Nanobody design against the transcriptional regulator SlyA

The target was SlyA from Bacillota, with this sequence: MEEKVLIGFLIKQIHIAFETRCHKNLQRYNLTPSQMDVLLYLKKHEEDTLTQRDLETGLTLKNPTVTGLLNRLEEKGFITREQNLNDKRSKFIKMTDKSERVLEDAYLYIQELDAKMLNGISEEEQEQLFKHIYKILDNLK

The starting nanobody, numbered sequentially along its chain, was: QVQLQESGGGLVQAGGSLRLSCAASGSIRGIDNYGWYRQAPGKQREFVAISLKLSTRYAGSVKGRFTISRDNAKNTVYLQMNSLEPEDTAVYYCNVFGEFGLYWGQGTQVTVSA

Structure prediction before any mutation:
Amino acid sequence: MEEKVLIGFLIKQIHIAFETRCHKNLQRYNLTPSQMDVLLYLKKHEEDTLTQRDLETGLTLKNPTVTGLLNRLEEKGFITREQNLNDKRSKFIKMTDKSERVLEDAYLYIQELDAKMLNGISEEEQEQLFKHIYKILDNLK
Amino acid sequence: QVQLQESGGGLVQAGGSLRLSCAASGSIRGIDNYGWYRQAPGKQREFVAISLKLSTRYAGSVKGRFTISRDNAKNTVYLQMNSLEPEDTAVYYCNVFGEFGLYWGQGTQVTVSA
Repeated sequence: MEEKVLIGFLIKQIHIAFETRCHKNLQRYNLTPSQMDVLLYLKKHEEDTLTQRDLETGLTLKNPTVTGLLNRLEEKGFITREQNLNDKRSKFIKMTDKSERVLEDAYLYIQELDAKMLNGISEEEQEQLFKHIYKILDNLK
Repeated sequence: QVQLQESGGGLVQAGGSLRLSCAASGSIRGIDNYGWYRQAPGKQREFVAISLKLSTRYAGSVKGRFTISRDNAKNTVYLQMNSLEPEDTAVYYCNVFGEFGLYWGQGTQVTVSA
């Protein structure tokens, strides 16, 4: 008897495998996924001056959660907090060089993981694969 | 919204040198990583070099022979290729990592004859 696996379950399995590898890689840097999300947000907005309130809004997180993330990131040397001269009740959040180097390593890891996932699939086949994946996404809208 | 244009490819004899250029335009504000990759016929695209904010990295096969550099005023990244070997023959692509993924140039052909 030949069984067909439902596409949604395959997509979920792929997603879980991908996330598991990414989360394990973060352990090398003593980072949790939530802490990495903060660093990624800071990187995306590195030309701005961000406060904790900006992070709460941008990440859609409550104050006590963001406070805890920032405290641990600061303890681990990933961020610093600087005086906000325009509002003494808040501080600007800055990434350190340690954070930048971790983001560089993570970026390279993700590219290697993506290449590994596509290994054995020709470029022509990849084009068709992506076309079909986007069609599936569109069907769910 | 990022466009990349490679140039500088061509035919060169083994032992020679070439300098590739990749000019970036469009929504490039805040982009601080530029990579070079290459693809030989019948092979997968492979990493060559990358310039990151704080570091550079090279594939082992090109380390010591190739140098990546950039001119931020011109939004251009370069790949200086010295001591070229026939095995370096490939189409060379530059890329940048943007918010929504990788942006690639069209590629420039490098051919190294014996």

All structures and binding effects described here were inferred by computation, not observed in experiments.

Introducing G30A+L54N+F97I gave a large predicted decline in binding. In the parent sequence, Leu54 of CDR2 lay against the target's Asp97, Glu100 and Arg101, with a backbone hydrogen bond to Glu104, while Phe97 of CDR3 rested on the target's Tyr107. This candidate could not be placed reliably, so its new contacts were unknown. A polar residue at 54 may have covered the target less well, but no swap could be blamed individually.

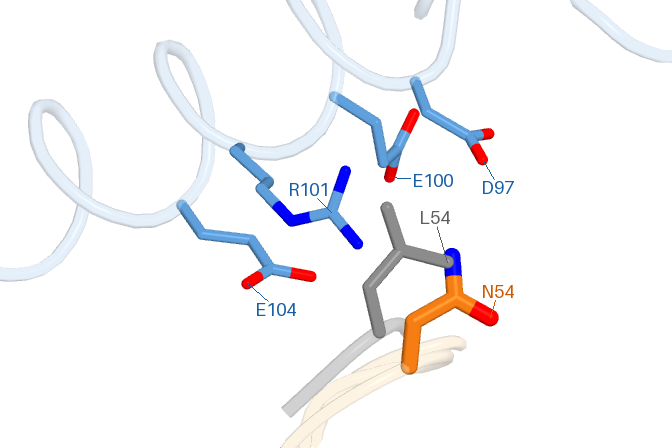
L54N overlaid on the earlier pose near target Asp97, Glu100, Arg101 and Glu104, with the old side chain gray, the new one orange and target residues blue. These views use one predicted model apiece and draw its polar contacts as dashes; only those that persist from model to model count as bonds in the text.

Incorporating R29N+D32T was predicted to reduce affinity sharply, and left the binding position uncertain. Both CDR1 residues had formed salt bridges, Arg29 with the target's Glu47 and Asp32 with its Lys43. Neutral side chains could form neither, which plausibly contributed.

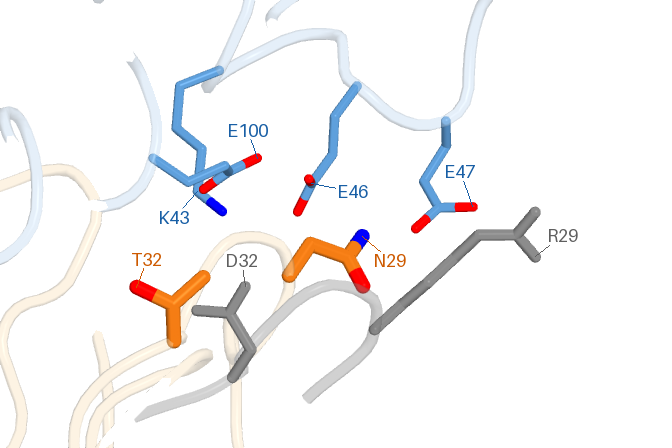
R29N and D32T with target Lys43, Glu46, Glu47 and Glu100.

The candidate with G30T+K53R+S55G was modelled as binding far more weakly than the parent sequence, with no dependable pose. In CDR2, Lys53 had paired with the target's Glu46 and Ser55 had hydrogen-bonded to its Glu104. Arginine kept the charge in a bulkier form, while glycine removed the hydroxyl and may have loosened the loop.

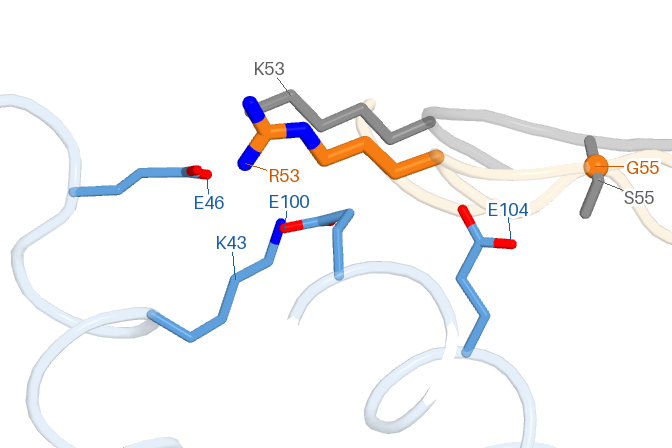
K53R and S55G overlaid on the earlier pose near target Lys43, Glu46, Glu100 and Glu104.

The D32L+T56N+E99D variant's affinity was estimated to be lower than that of the parent sequence. Its placement was unresolved, but leucine could not replace Asp32's salt bridge to the target's Lys43, and aspartate shortened the CDR3 side chain that had reached the target's Lys44. Thr56 had made no consistent contact.

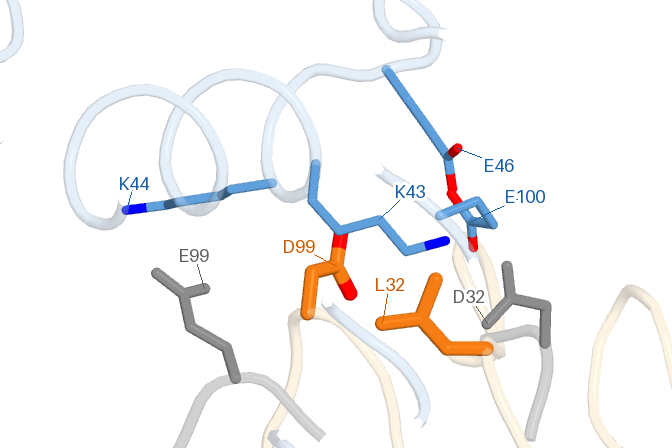
D32L and E99D overlaid on the earlier pose near target Lys43, Lys44, Glu46 and Glu100.

With G30L+D32G+L54P came a steep fall in computed binding and no trustworthy pose. The acid facing the target's Lys43 was gone. Proline also lacks a backbone NH and restricts loop shape, so it may have disturbed the hydrogen bond from binder position 54 to the target's Glu104.

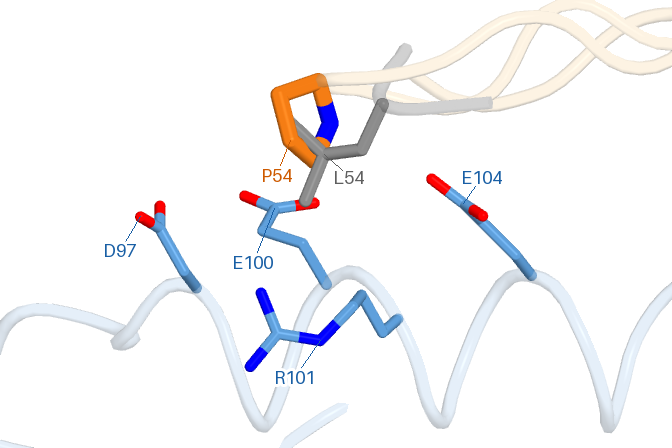
L54P with target Asp97, Glu100, Arg101 and Glu104.

Incorporating L52M+L54Y+F97V was expected to weaken binding greatly. Leu52 in CDR2 had touched the target's Glu104 and Tyr107. The swaps made that side chain more flexible, enlarged position 54 and took away the ring at 97. Any of these might have spoiled the fit, and the model was too uncertain to say which.

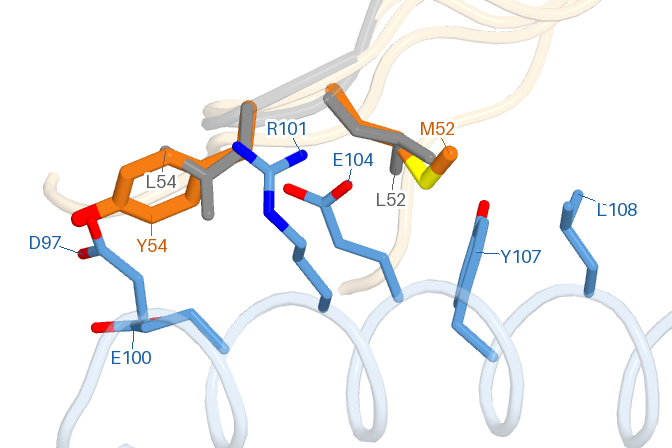
L52M and L54Y with target Asp97, Glu100, Arg101, Glu104, Tyr107 and Leu108.

Evaluated next, N33S+R57K+E99D was predicted to bind more weakly than the parent sequence. Asn33 in CDR1 had touched the target's Tyr107, and Arg57 in CDR2 had bridged to its Asp105 while leaning on Leu108. Each swap preserved charge or polarity but shortened the side chain. Lost reach was a possible cause, with no reliable pose to check it against.

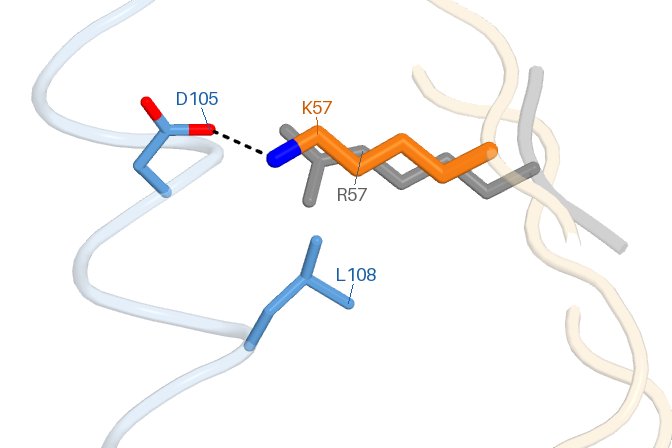
R57K with target Asp105 and Leu108.

For G30N+K53R+R57S, estimated affinity was far below that of the parent sequence, and the complex was poorly defined. Serine at 57 had neither the charge to pair with the target's Asp105 nor arginine's length to cover Leu108. K53R again came with other swaps, so its own effect remained unknown.

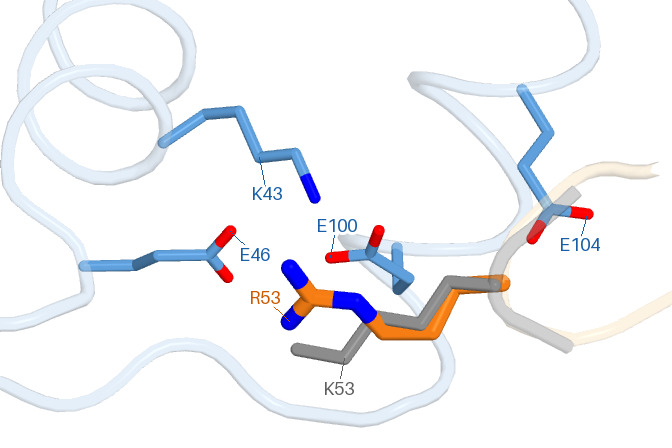
K53R overlaid on the earlier pose near target Lys43, Glu46, Glu100 and Glu104.

Introducing I50V+L54W+L102Y produced a large decline in modelled binding, without a credible placement. Ile50 in CDR2 had touched the target's Tyr107 and Leu108, and Leu102 in CDR3 its Gln111. Polar, cyclic and aromatic replacements for Leu54 had now all appeared in weaker candidates, suggesting that leucine's shape suited its site.

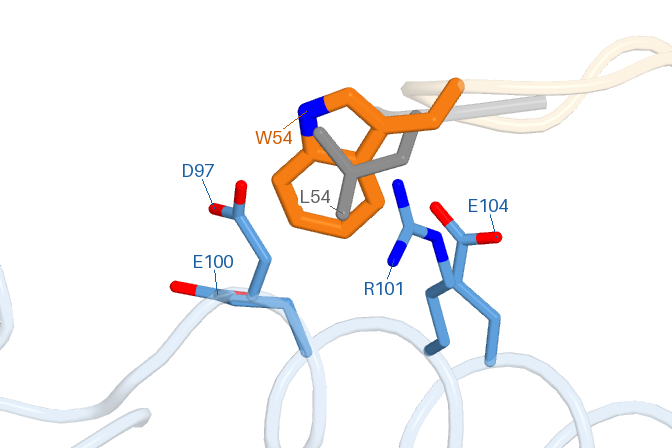
L54W with target Asp97, Glu100, Arg101 and Glu104.

Incorporating G30S+N33S cut predicted affinity heavily and left the pose in doubt. Gly30 in CDR1 had only grazed the target's Glu46 and Glu47, and serine at 33 offered less surface to its Tyr107. These modest contacts did not readily explain so large an effect.

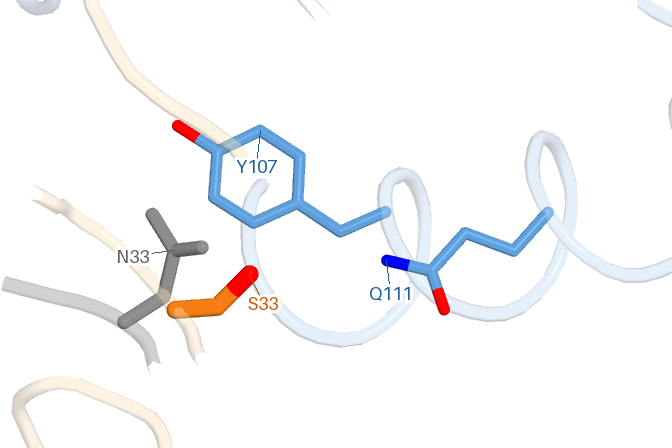
N33S with target Tyr107 and Gln111.

The D32Q+R57N candidate was computed to bind much more weakly than the parent sequence. No firm pose emerged. Amides can form hydrogen bonds but carry no charge, so losing the salt bridges to the target's Lys43 and Asp105 was a reasonable explanation.

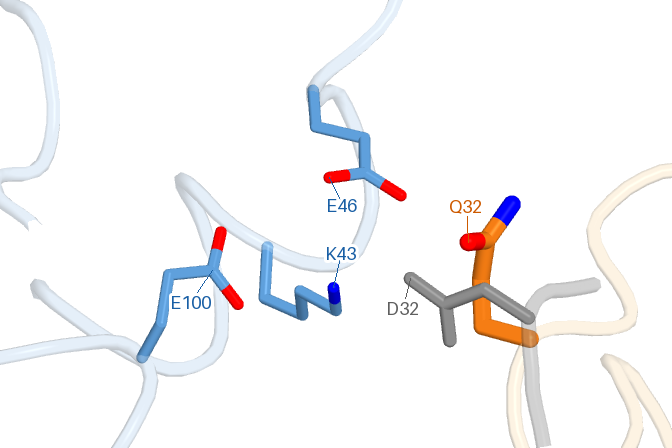
D32Q with target Lys43, Glu46 and Glu100.

The affinity of D32N+L52G+L102I was estimated to be far lower than that of the parent sequence, again without a settled pose. Asparagine kept the size of Asp32 but not its charge. Glycine removed the side chain that had touched the target's Glu104 and Tyr107, possibly leaving a gap, and isoleucine changed the branching beside its Gln111.

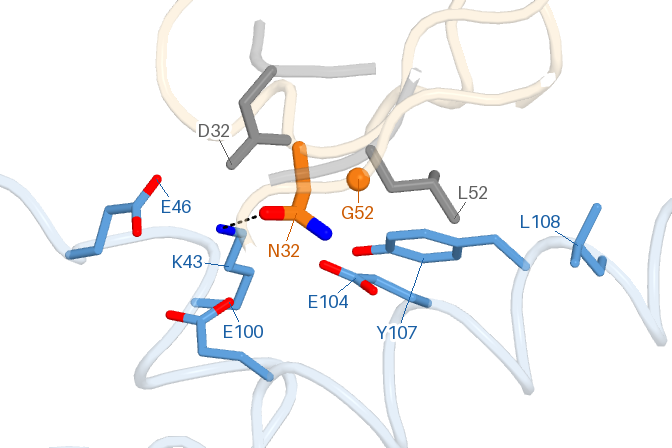
D32N and L52G with target Lys43, Glu46, Glu100, Glu104, Tyr107 and Leu108.

Introducing R29T+R57S brought a large predicted loss of binding and an uncertain placement. Two long, positive side chains became short and neutral, presumably giving up their pairings with the target's Glu47 and Asp105.

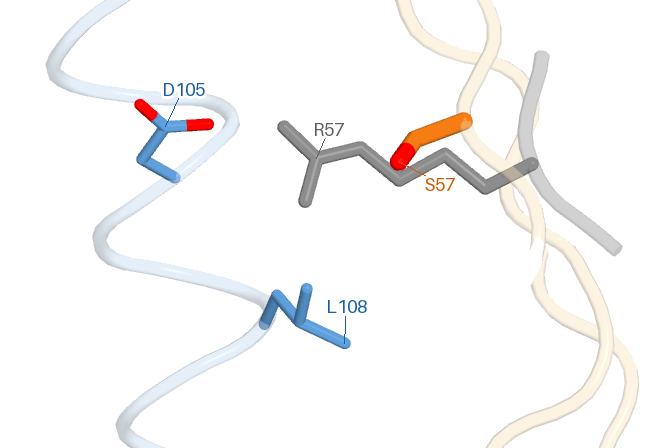
R57S with target Asp105 and Leu108.

Incorporating I28T+G30R was predicted to boost affinity, and this candidate became the parent sequence. The direct contacts explained little: position 28 had no steady contact before or after, and Arg30 only brushed the target's Glu47. Nearby, Arg29 gave up its salt bridge to Glu47 to lie against the target's Lys44 and hydrogen-bond to its backbone. The binder's Phe97 gained contact with the target's Leu108, while Glu99 lost its hold on Lys44. The added positive charge may have suited the acidic target loop, or CDR1 may have settled differently.

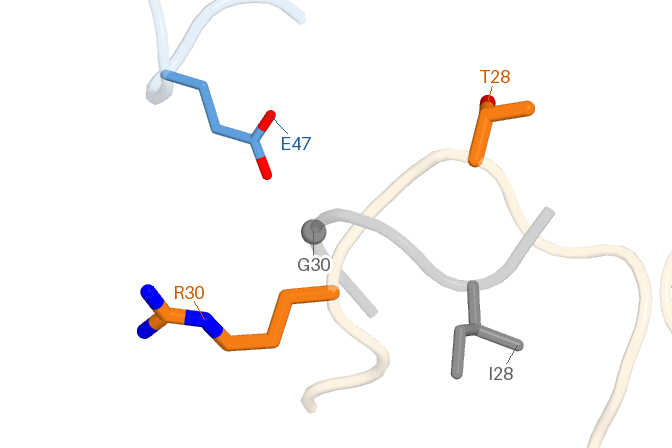
I28T and G30R with target Glu47.

The R29W+R57Y candidate was modelled as binding far more weakly than the new parent sequence, and could not be positioned with confidence. Arg29 had been bonded to the backbone of the target's Lys44, and Arg57 still paired with its Asp105. Aromatic bulk apparently did not substitute for flexible, charged side chains at one or both sites.

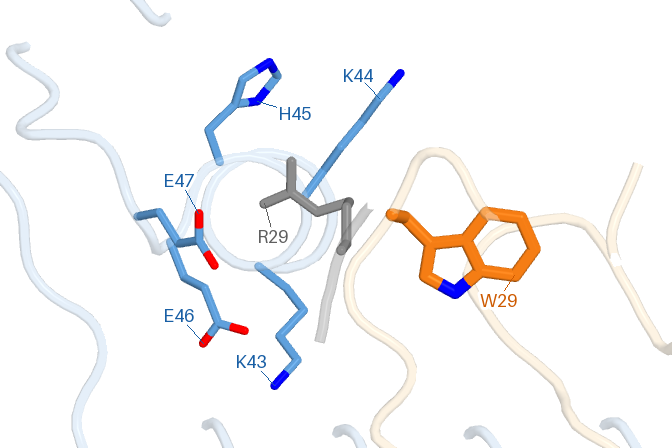
R29W with target Lys43, Lys44, His45, Glu46 and Glu47.

The D32E+L52F+F97R variant's affinity was estimated to be higher than that of the parent sequence, which it replaced. Glu32 kept the salt bridge to the target's Lys43, though it still sat near the like charges of Glu46 and Glu100. Phe52 covered the target's Glu104, Tyr107 and Leu108, whereas leucine in the parent sequence had reached only Glu104 and Leu108. Arg97 retained the target's Tyr107 but lost Leu108 and Gln111.

The pose also shifted. The binder's Phe47 met the target's Leu108, Ile50 met Tyr107, and Ser55 added a backbone hydrogen bond to Glu104. In exchange, the binder's Arg29 left the target's Lys44, and Asn95 lost a hydrogen bond to Gln111. Broader coverage by Phe52 was a plausible source of the gain, though it was not tested alone.

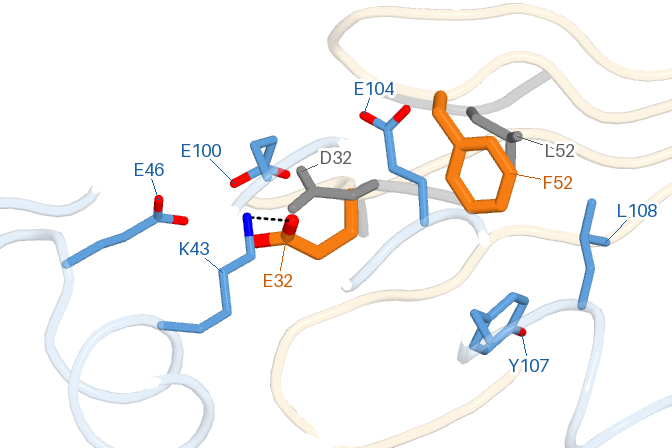
D32E and L52F with target Lys43, Glu46, Glu100, Glu104, Tyr107 and Leu108.

Introducing S55T+R97F+G98K gave a predicted improvement in binding, and the swaps were kept. Thr55 preserved serine's side-chain and backbone hydrogen bonds to the target's Glu104. The restored Phe97 spread over the target's Tyr107, Ile110 and Gln111, while Lys98, like the glycine before it, made no lasting contact. The binder's Glu32 and Phe100 gained contact with Tyr107, and its Leu102 with Gln111. Its Tyr37, Phe47 and Ile50 lost contact with Gln111, Leu108 and Tyr107, respectively. Closer CDR3 packing along the target helix may have outweighed those losses.

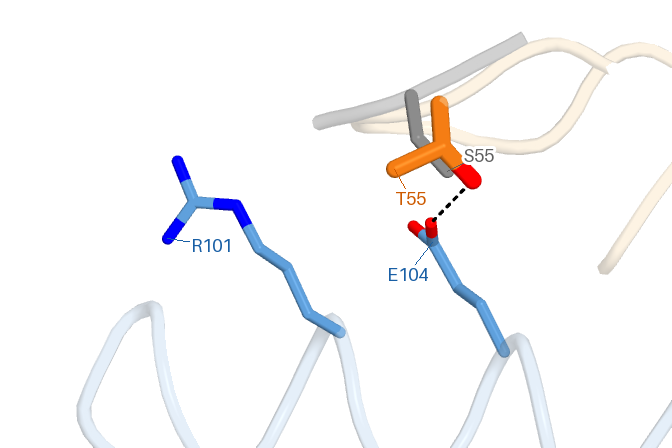
S55T with target Arg101 and Glu104.

That candidate was the best overall, carrying I28T+G30R+D32E+L52F+S55T+G98K relative to the start. It had a confidently modelled interface and was predicted to bind far better than the starting nanobody.

Its sequence was: QVQLQESGGGLVQAGGSLRLSCAASGSTRRIENYGWYRQAPGKQREFVAISFKLTTRYAGSVKGRFTISRDNAKNTVYLQMNSLEPEDTAVYYCNVFKEFGLYWGQGTQVTVSA

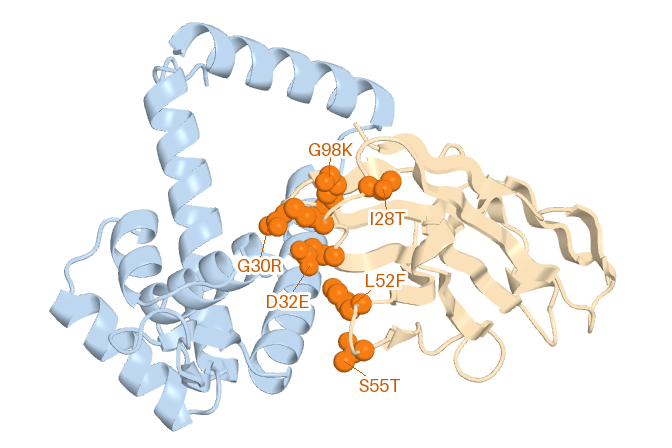
The final complex, with the target pale blue, the binder pale orange and side chains that differ from the start as orange spheres.

The predictions favored aromatic coverage of the target helix around Tyr107, Leu108, Ile110 and Gln111, supplied by the binder's Phe52, Phe97 and Phe100 and flanked by Arg57 and Leu102. Arginine at 97 was tolerated, but phenylalanine covered more. The target's Glu104 was held by backbone hydrogen bonds from binder residues 53 to 55 and by a hydroxyl at 55, with Leu54 fitted against the target's Asp97, Glu100 and Arg101. An acid at binder position 32 paired with the target's Lys43 in every parent sequence. At the edges of the final interface, Arg30 bonded to the backbone of the target's Lys44, and the framework residues Gln44 and Arg45 engaged the target's Asn119 and Glu123.

Since every candidate combined swaps, the cautions from these predictions are provisional. They argued against neutralizing binder position 32, replacing Leu54, shrinking Asn33, stripping the side chain from 52 or 55, or placing a small aliphatic residue at 97. They also favored keeping Arg29 and Arg57, even though neither retained its original salt bridge in the final model.